The target is a resolvase/invertase-type recombinase catalytic domain-containing protein.

Target sequence: MDDEVITEQRPVAFPKVFGYLRYAAGGPARHAALVDCLAEYCRQHELTLCGVFTDRQAAMAVHSPAFVGLLDALELPDTYSAVVPALSHLGPKRLVPERMRQIAEKGTRLIVIRSTGMSAPPTRSGHAKPHHHPGGA

Starting nanobody, numbered sequentially along the chain: QVQLVESGGGLVRTGGSLRLSCAASGSLSDLKFVKWYRQAPGLQREWIATIQDGLPTVYASSVEGRFTGSRENEETVYLYLNNLEPEDTAVYYCEVLDFRKGVDYWGQGTQVTVSS

In silico complex, binder last:
């Protein structure tokens, strides 16, 4: 069964990451889209998304059950990073600095898709278009 | 080969300031994720700051407000130590983990000594 060409990458486990989401007023459809966003990012960057913790609390305390769960997962010896769509998923602005501190204390990275995935500038494709309207690429 | 070299340590009085630097050479050409640690004699290594490109620097509570980390360029990060206290006396290390290679890079450290 192991007659693969040795020059091809065989699945050695991609770096393991755990997602973290704040369940917000956008409801189940928005939450599902955010989970898909994490999964797609991980696929594109050759990361293994091992799980997603979703914080459903009204952000009153640093240590919600979901955040404690994330911290426990980040202590696993082969965990590469936490991943969030944006820093706002770590909680309201008053909690974000302390939650970032505790993630960093575990020694892992924090991937912020909108911050670290700063997209390449829009394509400046070839021919001049007749007068781009504002907001048009 | 990658080499990390910490520098900028020294002897200062309480309330003094130092700037530490962590410089990379060789194939480690982009310091996007750098951790600073310190180790006092007889104690375990203590994480003190994480400098990650694109994010605010994150500090341990024991140094927040006194230490400031910054990324100078792809090969150098700084850690500014202000308002130093004798409890800050330690050897300071920078560390970079190359997860894809499974290699953890750090240097020999730079000594900081704060006299009362």
């Amino acid at each position: 069964m192991d007659d693969e060409v040795i020059t091809e990458q065989r699945p050695v486990a991609f770096p393991k990451v755990f997602g973290y989401l704040r369940y917000a007023a956008g409801g189940p459809a928005r939450h599902a889209a955010l989970v898909d966003c994490l999964a797609e990012y991980c696929r594109q960057h050759e990361l293994t998304l091992c799980g997603v913790f979703t914080d459903r609390q009204a952000a009153m305390a640093v240590h919600s059950p979901a955040f404690v769960g994330l911290l426990d997962a980040l202590e696993l010896p082969d965990t590469y990073s936490a991943v969030v769509p944006a820093l706002s998923h770590l909680g309201p602005k008053r909690l974000v600095p302390e939650r970032m501190r505790q993630i960093a204390e575990k020694g892992t990275r924090l991937i912020v898709i909108r911050s670290t995935g700063m997209s390449a500038p829009p394509t400046r494709s070839g021919h001049a278009k007749p007068h781009h309207h504002p907001g048009g690429a | 080969q990658v080499q990390l070299v910490e520098s900028g340590g020294g002897l200062v009085r309480t309330g003094g300031s130092l700037r530490l630097s962590c410089a990379a050479s060789g194939s480690l050409s982009d310091l996007k994720f750098v951790k600073w640690y310190r180790q006092a004699p007889g104690l375990q290594r203590e994480w003190i700051a994480t400098i990650q490109d694109g994010l605010p620097t994150v500090y341990a509570s024991s140094v927040e407000g006194r230490f400031t980390g910054s990324r100078e360029n792809e090969e150098t990060v700084y850690l500014y130590l202000n308002n130093l206290e004798p409890e800050d006396t330690a050897v300071y290390y920078c560390e970079v983990l190359d997860f894809r290679k499974g290699v953890d890079y750090w240097g020999q450290g730079t000594q900081v000594t704060v006299s009362s």

All structures and changes in binding described here come from computation, and none has been measured.

## Variant 1

Pro56Gly + Tyr59Ser alters two CDR2 residues that graze the target's Met100 and Arg101, respectively. The variant outperforms the starting design in silico and becomes the baseline. Ser59 still brushes Arg101, Gly56 has no stable partner, and the binder's Arg100 loses its contacts with target Pro15 and His45. The contacts do not explain the gain, though smaller residues may let CDR2 settle more comfortably.

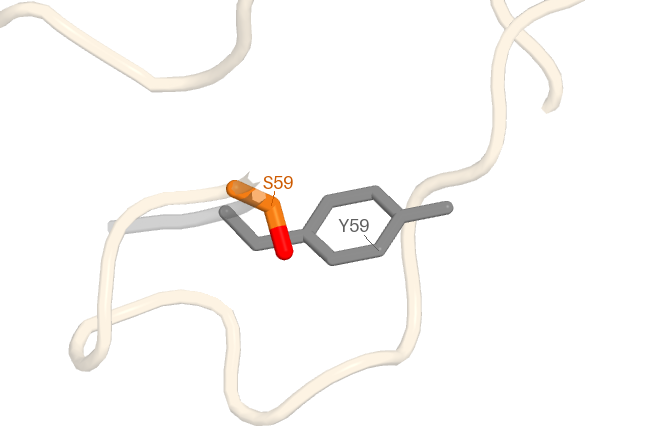
Tyr59Ser, with the old side chain in gray and the new in orange; target residues, blue in these close-ups, are too distant to appear here. Each close-up shows one of several predicted models, with close polar atoms joined by dashes; the discussion ignores those that don't recur across predictions.

## Variant 2

In Lys35Tyr + Phe99Met, the CDR1 lysine lies against target Gly107 and hydrogen-bonds to its backbone, while the CDR3 phenylalanine rests on target Pro15, Asp78, Thr79 and Tyr80. The pair is expected to hurt severely. No reliable binding mode emerges, perhaps because a backbone hydrogen bond and an aromatic contact are disturbed together.

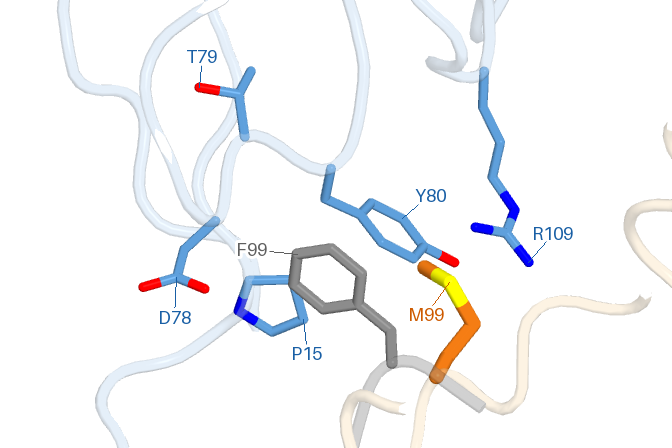
Phe99Met, superimposed on the baseline pose, with target Pro15, Asp78, Thr79 and Tyr80.

## Variant 3

Leu97Asn + Val103Thr replaces two hydrophobic CDR3 residues, neither in sustained contact with the target. These mutations are expected to help, and they join the baseline. The binder shifts, with Asn97 lightly touching target Arg109 and Thr103 still unengaged. Polar side chains may suit these positions better, but neither mutation can be credited alone.

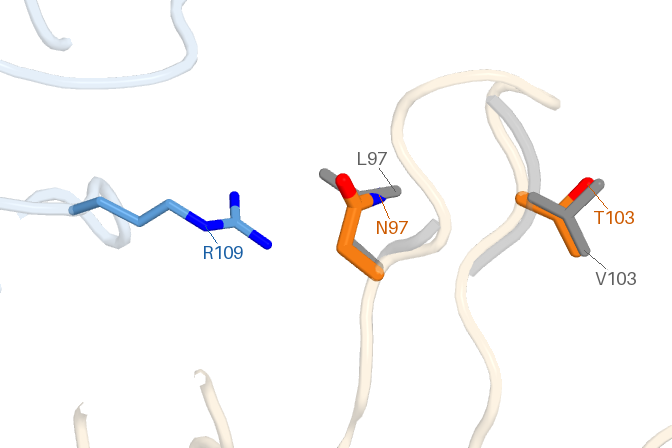
Leu97Asn + Val103Thr near target Arg109, with the previous binder superimposed on the new pose.

## Variant 4

Thr50Ile + Phe99Lys changes a CDR2 threonine that skims target Ala104 and the phenylalanine, which now sits against target Pro15 and Tyr80. In silico, the variant falls far short of the baseline. In a shifted pose, Ile50 presses on Ala104 and binder Leu55 gains target Leu87, but Lys99 keeps only Tyr80 and binder Gln52 loses its packing against target Arg109. A flexible, charged chain is probably a poor substitute for a ring beside proline.

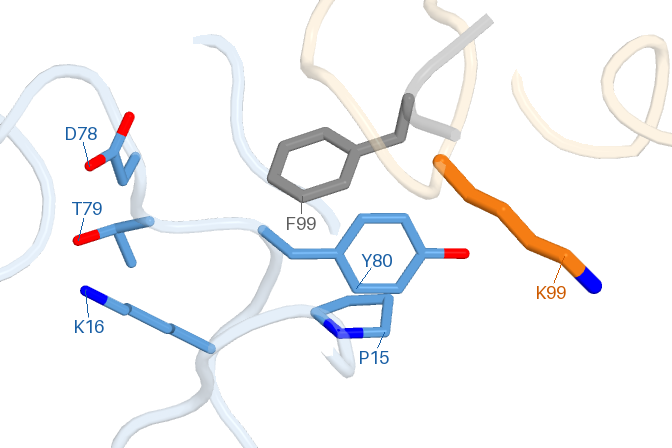
Phe99Lys with target Pro15, Asp78 and Tyr80.

## Variant 5

Gly56Thr + Thr57Ile falls in CDR2, where Gly56 just reaches target Ser125 and Thr57 has no lasting contact. The variant underperforms badly in silico. The binder cannot be placed with confidence; adjacent β-branched residues, one replacing a flexible glycine, may restrict the loop's shape.

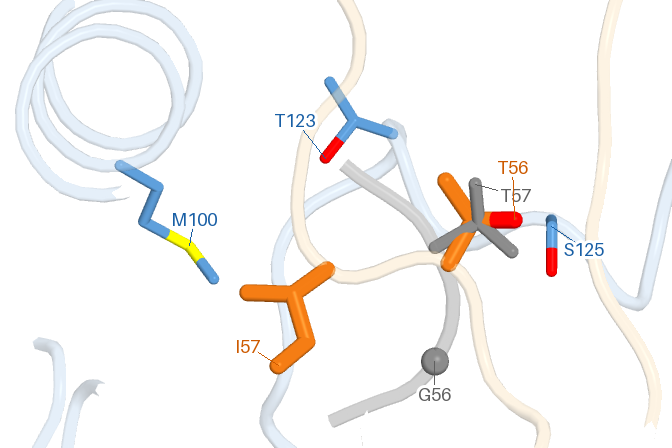
Gly56Thr + Thr57Ile, overlaid on the baseline pose, with target Met100, Thr123 and Ser125.

## Variant 6

Gly54Asp + Leu55Glu puts two acidic residues into CDR2. Gly54 has no regular partner, whereas Leu55 rests against Leu110 on a target strand. A large loss in binding is predicted. The model finds no convincing arrangement, plausibly because a carboxylate is costly to bury against leucine.

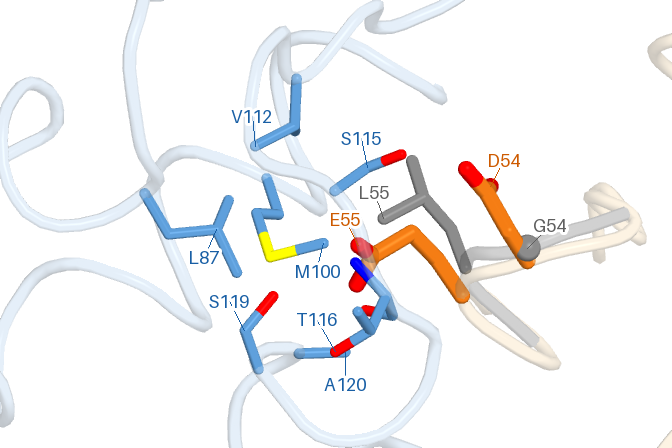
Gly54Asp + Leu55Glu, overlaid on the baseline pose, with target Leu87, Val112 and Ser115.

## Variant 7

Thr50Pro + Leu55Ser replaces the residues that lightly touch target Ala104 and lean on target Leu110. This combination is expected to hurt greatly. The binder's placement is again uncertain. Serine offers little hydrophobic surface, and proline may distort the backbone leading into CDR2.

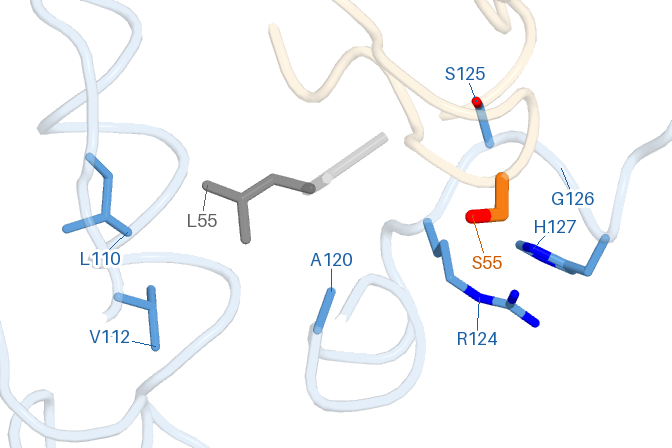
Leu55Ser, superimposed on the baseline pose, with target Leu110 and Val112.

## Variant 8

Val58Ala + Phe99Leu shrinks two side chains. Val58 in CDR2 sits on Met100, Arg101 and Ala104 of a target helix, and Phe99 spans target Pro15 and Tyr80. The variant underperforms the baseline in silico. As the binder shifts, Ala58 only grazes the helix, framework Trp47 loses target Arg101, and Leu99 retains only Tyr80. Both replacements appear too small to maintain the original packing.

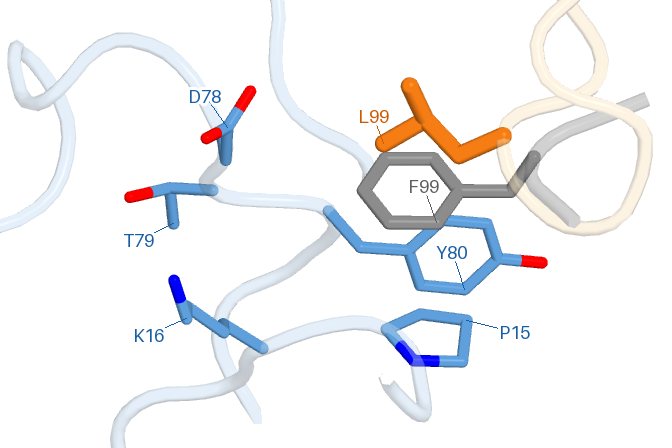
Phe99Leu with target Pro15 and Tyr80.

## Variant 9

Gly54Val + Val58Ile enlarges the unengaged glycine and the valine lying on the target helix. The pair is expected to hurt. The pose shifts, with Ile58 keeping the same helix partners and Val54 brushing target Ser115. These contacts do not account for the decline, although CDR2 may need glycine's backbone freedom.

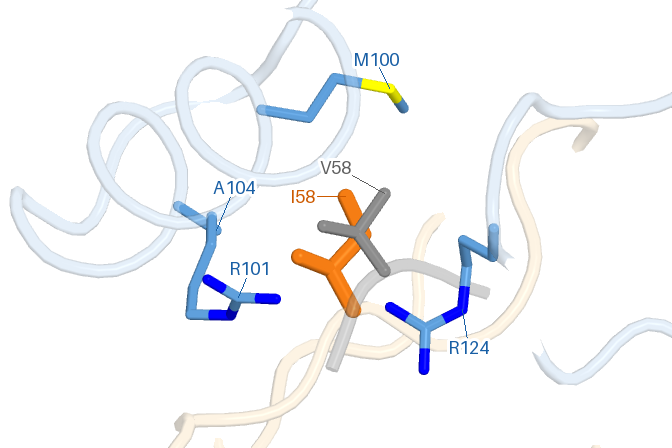
Val58Ile with target Met100, Arg101 and Ala104.

## Variant 10

Phe33His + Thr57Leu changes a CDR1 ring that lies on target Thr108 and Arg109, along with the noncontacting Thr57. The variant performs about as well as the baseline in silico and is not adopted. In a shifted pose, His33 stays against Arg109 and hydrogen-bonds to the Thr108 backbone, while Leu57 remains unengaged. Histidine may fit because it keeps a flat ring of similar size.

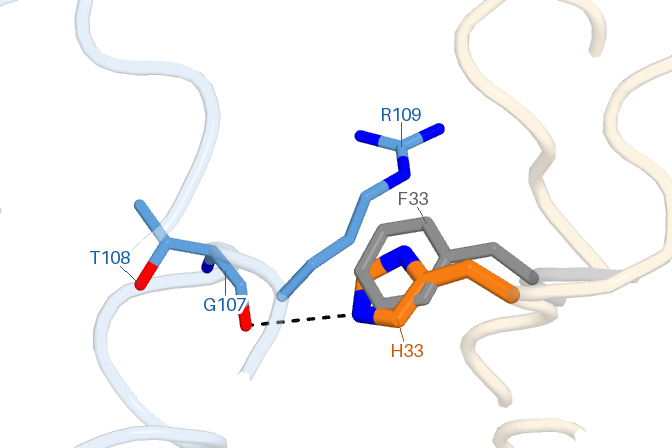
Phe33His with target Gly107, Thr108 and Arg109.

## Variant 11

Gly54Ala + Phe99Ala places alanine at the contact-free glycine and at the ring bridging target Pro15 and Tyr80. Predicted binding weakens. The binder moves, Ala54 skims target Ser115, and Ala99 touches Tyr80 alone. Losing Pro15 is a plausible cost, though the glycine substitution may contribute.

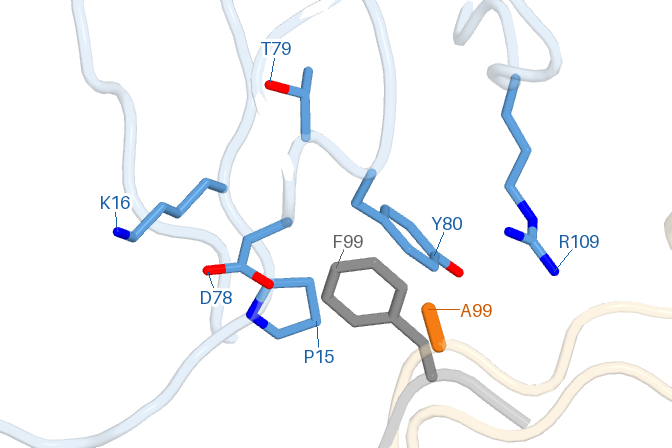
Phe99Ala with target Pro15 and Tyr80.

## Variant 12

Phe33Trp + Phe99Leu replaces the rings facing target Thr108 and Arg109 and target Pro15 and Tyr80, respectively. The variant underperforms by a wide margin in silico. In the shifted complex, Trp33 adds target Gly107 and binder Leu55 gains target Val112, but Leu99 again loses Pro15. Binder Lys35 loses both its packing and its hydrogen bond at Gly107, and Gln52 no longer rests on target Arg109. The larger indole may crowd out these neighbors.

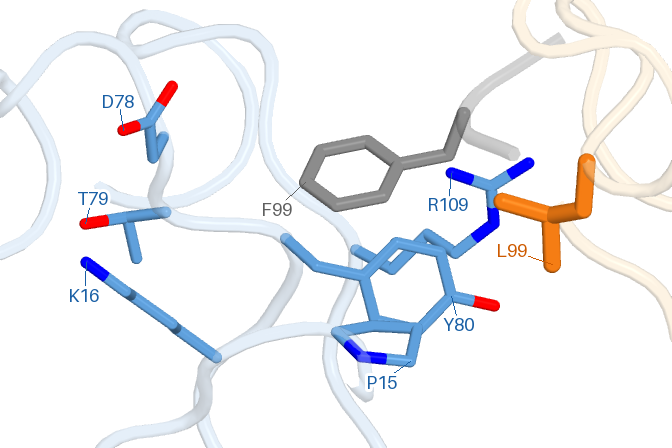
Phe99Leu with target Pro15, Tyr80 and Arg109.

## Variant 13

Phe33Val + Leu55Phe alters the contacts with target Thr108 and Arg109 and with target Leu110. The mutations are expected to hurt substantially. No dependable complex is obtained. Valine lacks a flat face to lay against arginine, and phenylalanine may be too bulky at position 55.

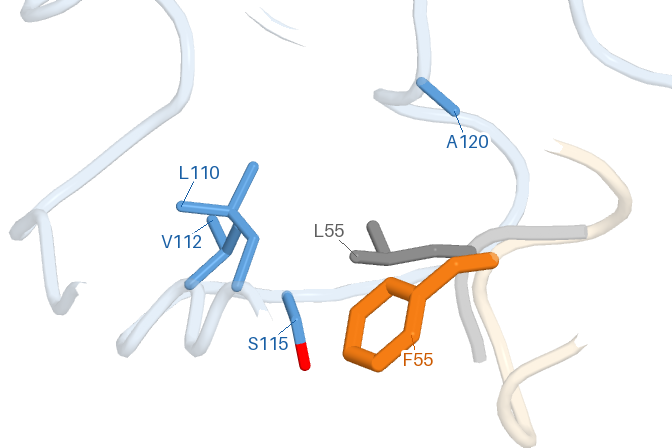
Leu55Phe, overlaid on the baseline pose, with target Leu110, Val112 and Ser115.

## Variant 14

Gly54Arg + Thr57Leu involves two CDR2 residues without persistent target contacts. In silico, the variant underperforms sharply. The binder adopts a different pose, in which neither new residue engages the target. Because Thr57Leu is tolerated in variant 10, Arg54 is the likelier cause, perhaps through an effect on loop shape.

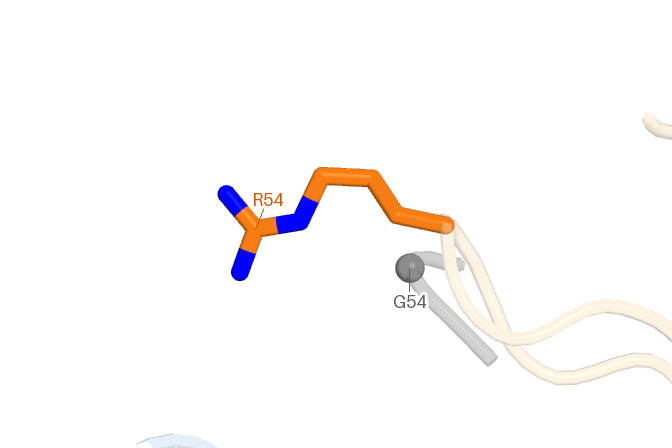
Gly54Arg, with the baseline binder superimposed on the new pose and no target residue near enough to show.

## Variant 15

Phe33Asp + Gln52Lys changes the ring on target Thr108 and Arg109 and a CDR2 glutamine that lies along Arg109 and hydrogen-bonds to the target's Leu110 backbone. The pair is expected to be very damaging. The modelled placement is unreliable. Aspartate could in principle pair with Arg109, but it gives up the ring, while lysine brings a like charge nearby and lacks glutamine's amide.

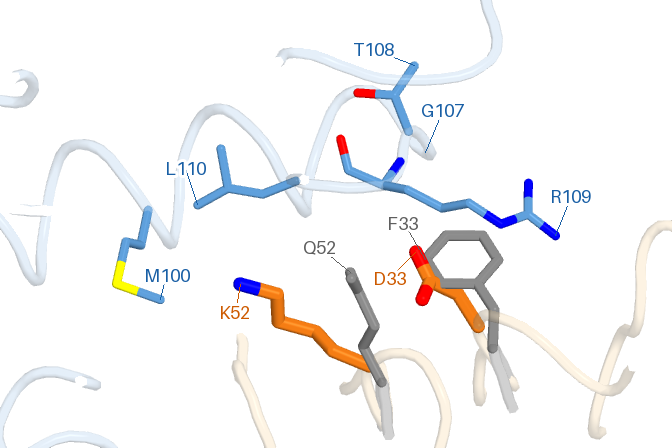
Phe33Asp + Gln52Lys, overlaid on the baseline pose, with target Thr108, Arg109 and Leu110.

## Variant 16

Lys32Tyr + Ser59Tyr replaces a noncontacting CDR1 lysine and restores the original tyrosine where Ser59 brushes target Arg101. The variant lags far behind the baseline in silico. It yields no trustworthy pose, which the earlier contacts do not explain. Since the starting design accommodates Tyr59, the cause may be Tyr32 or the changed surroundings of position 59.

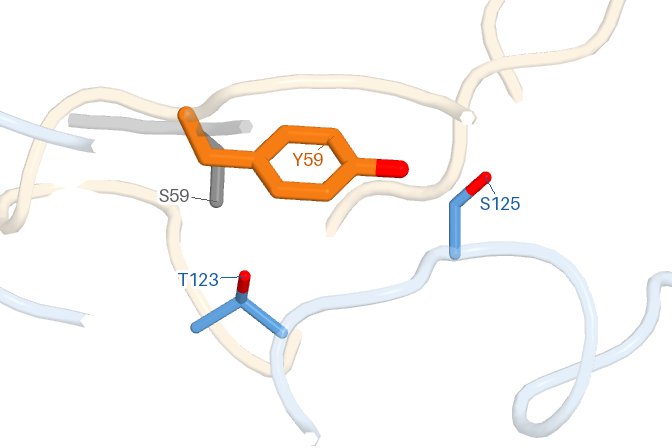
Ser59Tyr, superimposed on the baseline pose, with target Thr123 and Ser125.

## Variant 17

Phe33Leu + Leu55Phe swaps the residue facing target Thr108 and Arg109 with the one facing target Leu110. The exchange is expected to hurt considerably. As in variant 13, the binder finds no well-defined position. Hydrophobicity alone seems insufficient, although the loss of one ring cannot be separated from the addition of the other.

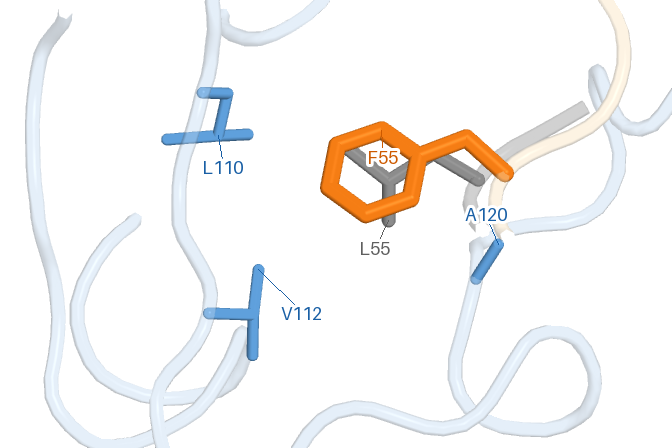
Leu55Phe, overlaid on the baseline pose, with target Leu110, Val112 and Ala120.

## Final design

The best design is variant 3, carrying Pro56Gly + Tyr59Ser + Leu97Asn + Val103Thr. It far outperforms the starting nanobody in silico, although its modelled interface is only moderately certain.

Final sequence: QVQLVESGGGLVRTGGSLRLSCAASGSLSDLKFVKWYRQAPGLQREWIATIQDGLGTVSASSVEGRFTGSRENEETVYLYLNNLEPEDTAVYYCEVNDFRKGTDYWGQGTQVTVSS

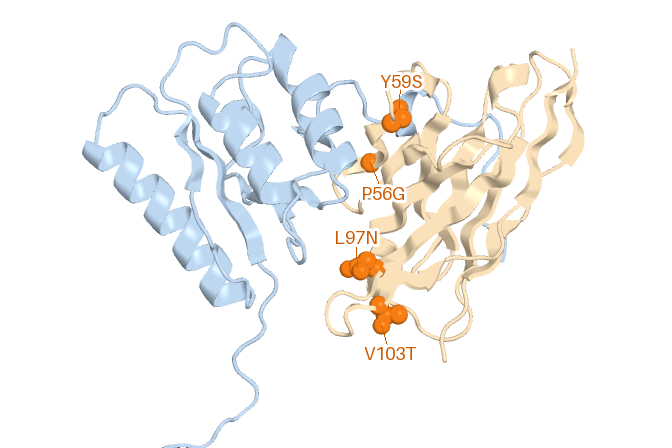
The final complex, with the target in pale blue, the binder in pale orange and the mutated side chains as orange spheres.

The predictions favor keeping the binder's main contacts and adjusting their surroundings. On the target helix, Trp47 covers Arg101, Ala104 and Glu105, while a medium-sized hydrophobic residue, Val58, meets Met100, Arg101 and Ala104. Along the following target loop and strand, Lys35 and Gln52 hydrogen-bond to the backbone at Gly107 and Leu110, and aliphatic Leu55 rests against Leu110. Binder position 33 appears to need a modest ring, phenylalanine or histidine, against target Thr108 and Arg109. At position 99, only phenylalanine is seen to reach both target Pro15 and Tyr80.

Around these contacts, the predictions favor glycine at binder positions 54 and 56, serine at 59, and small polar residues at 97 and 103. They disfavor replacing Gly54 or Phe99, putting charged, polar or aromatic residues at 55, and using tryptophan or nonaromatic residues at 33. Because every variant pairs two mutations, these preferences for individual positions remain inferences.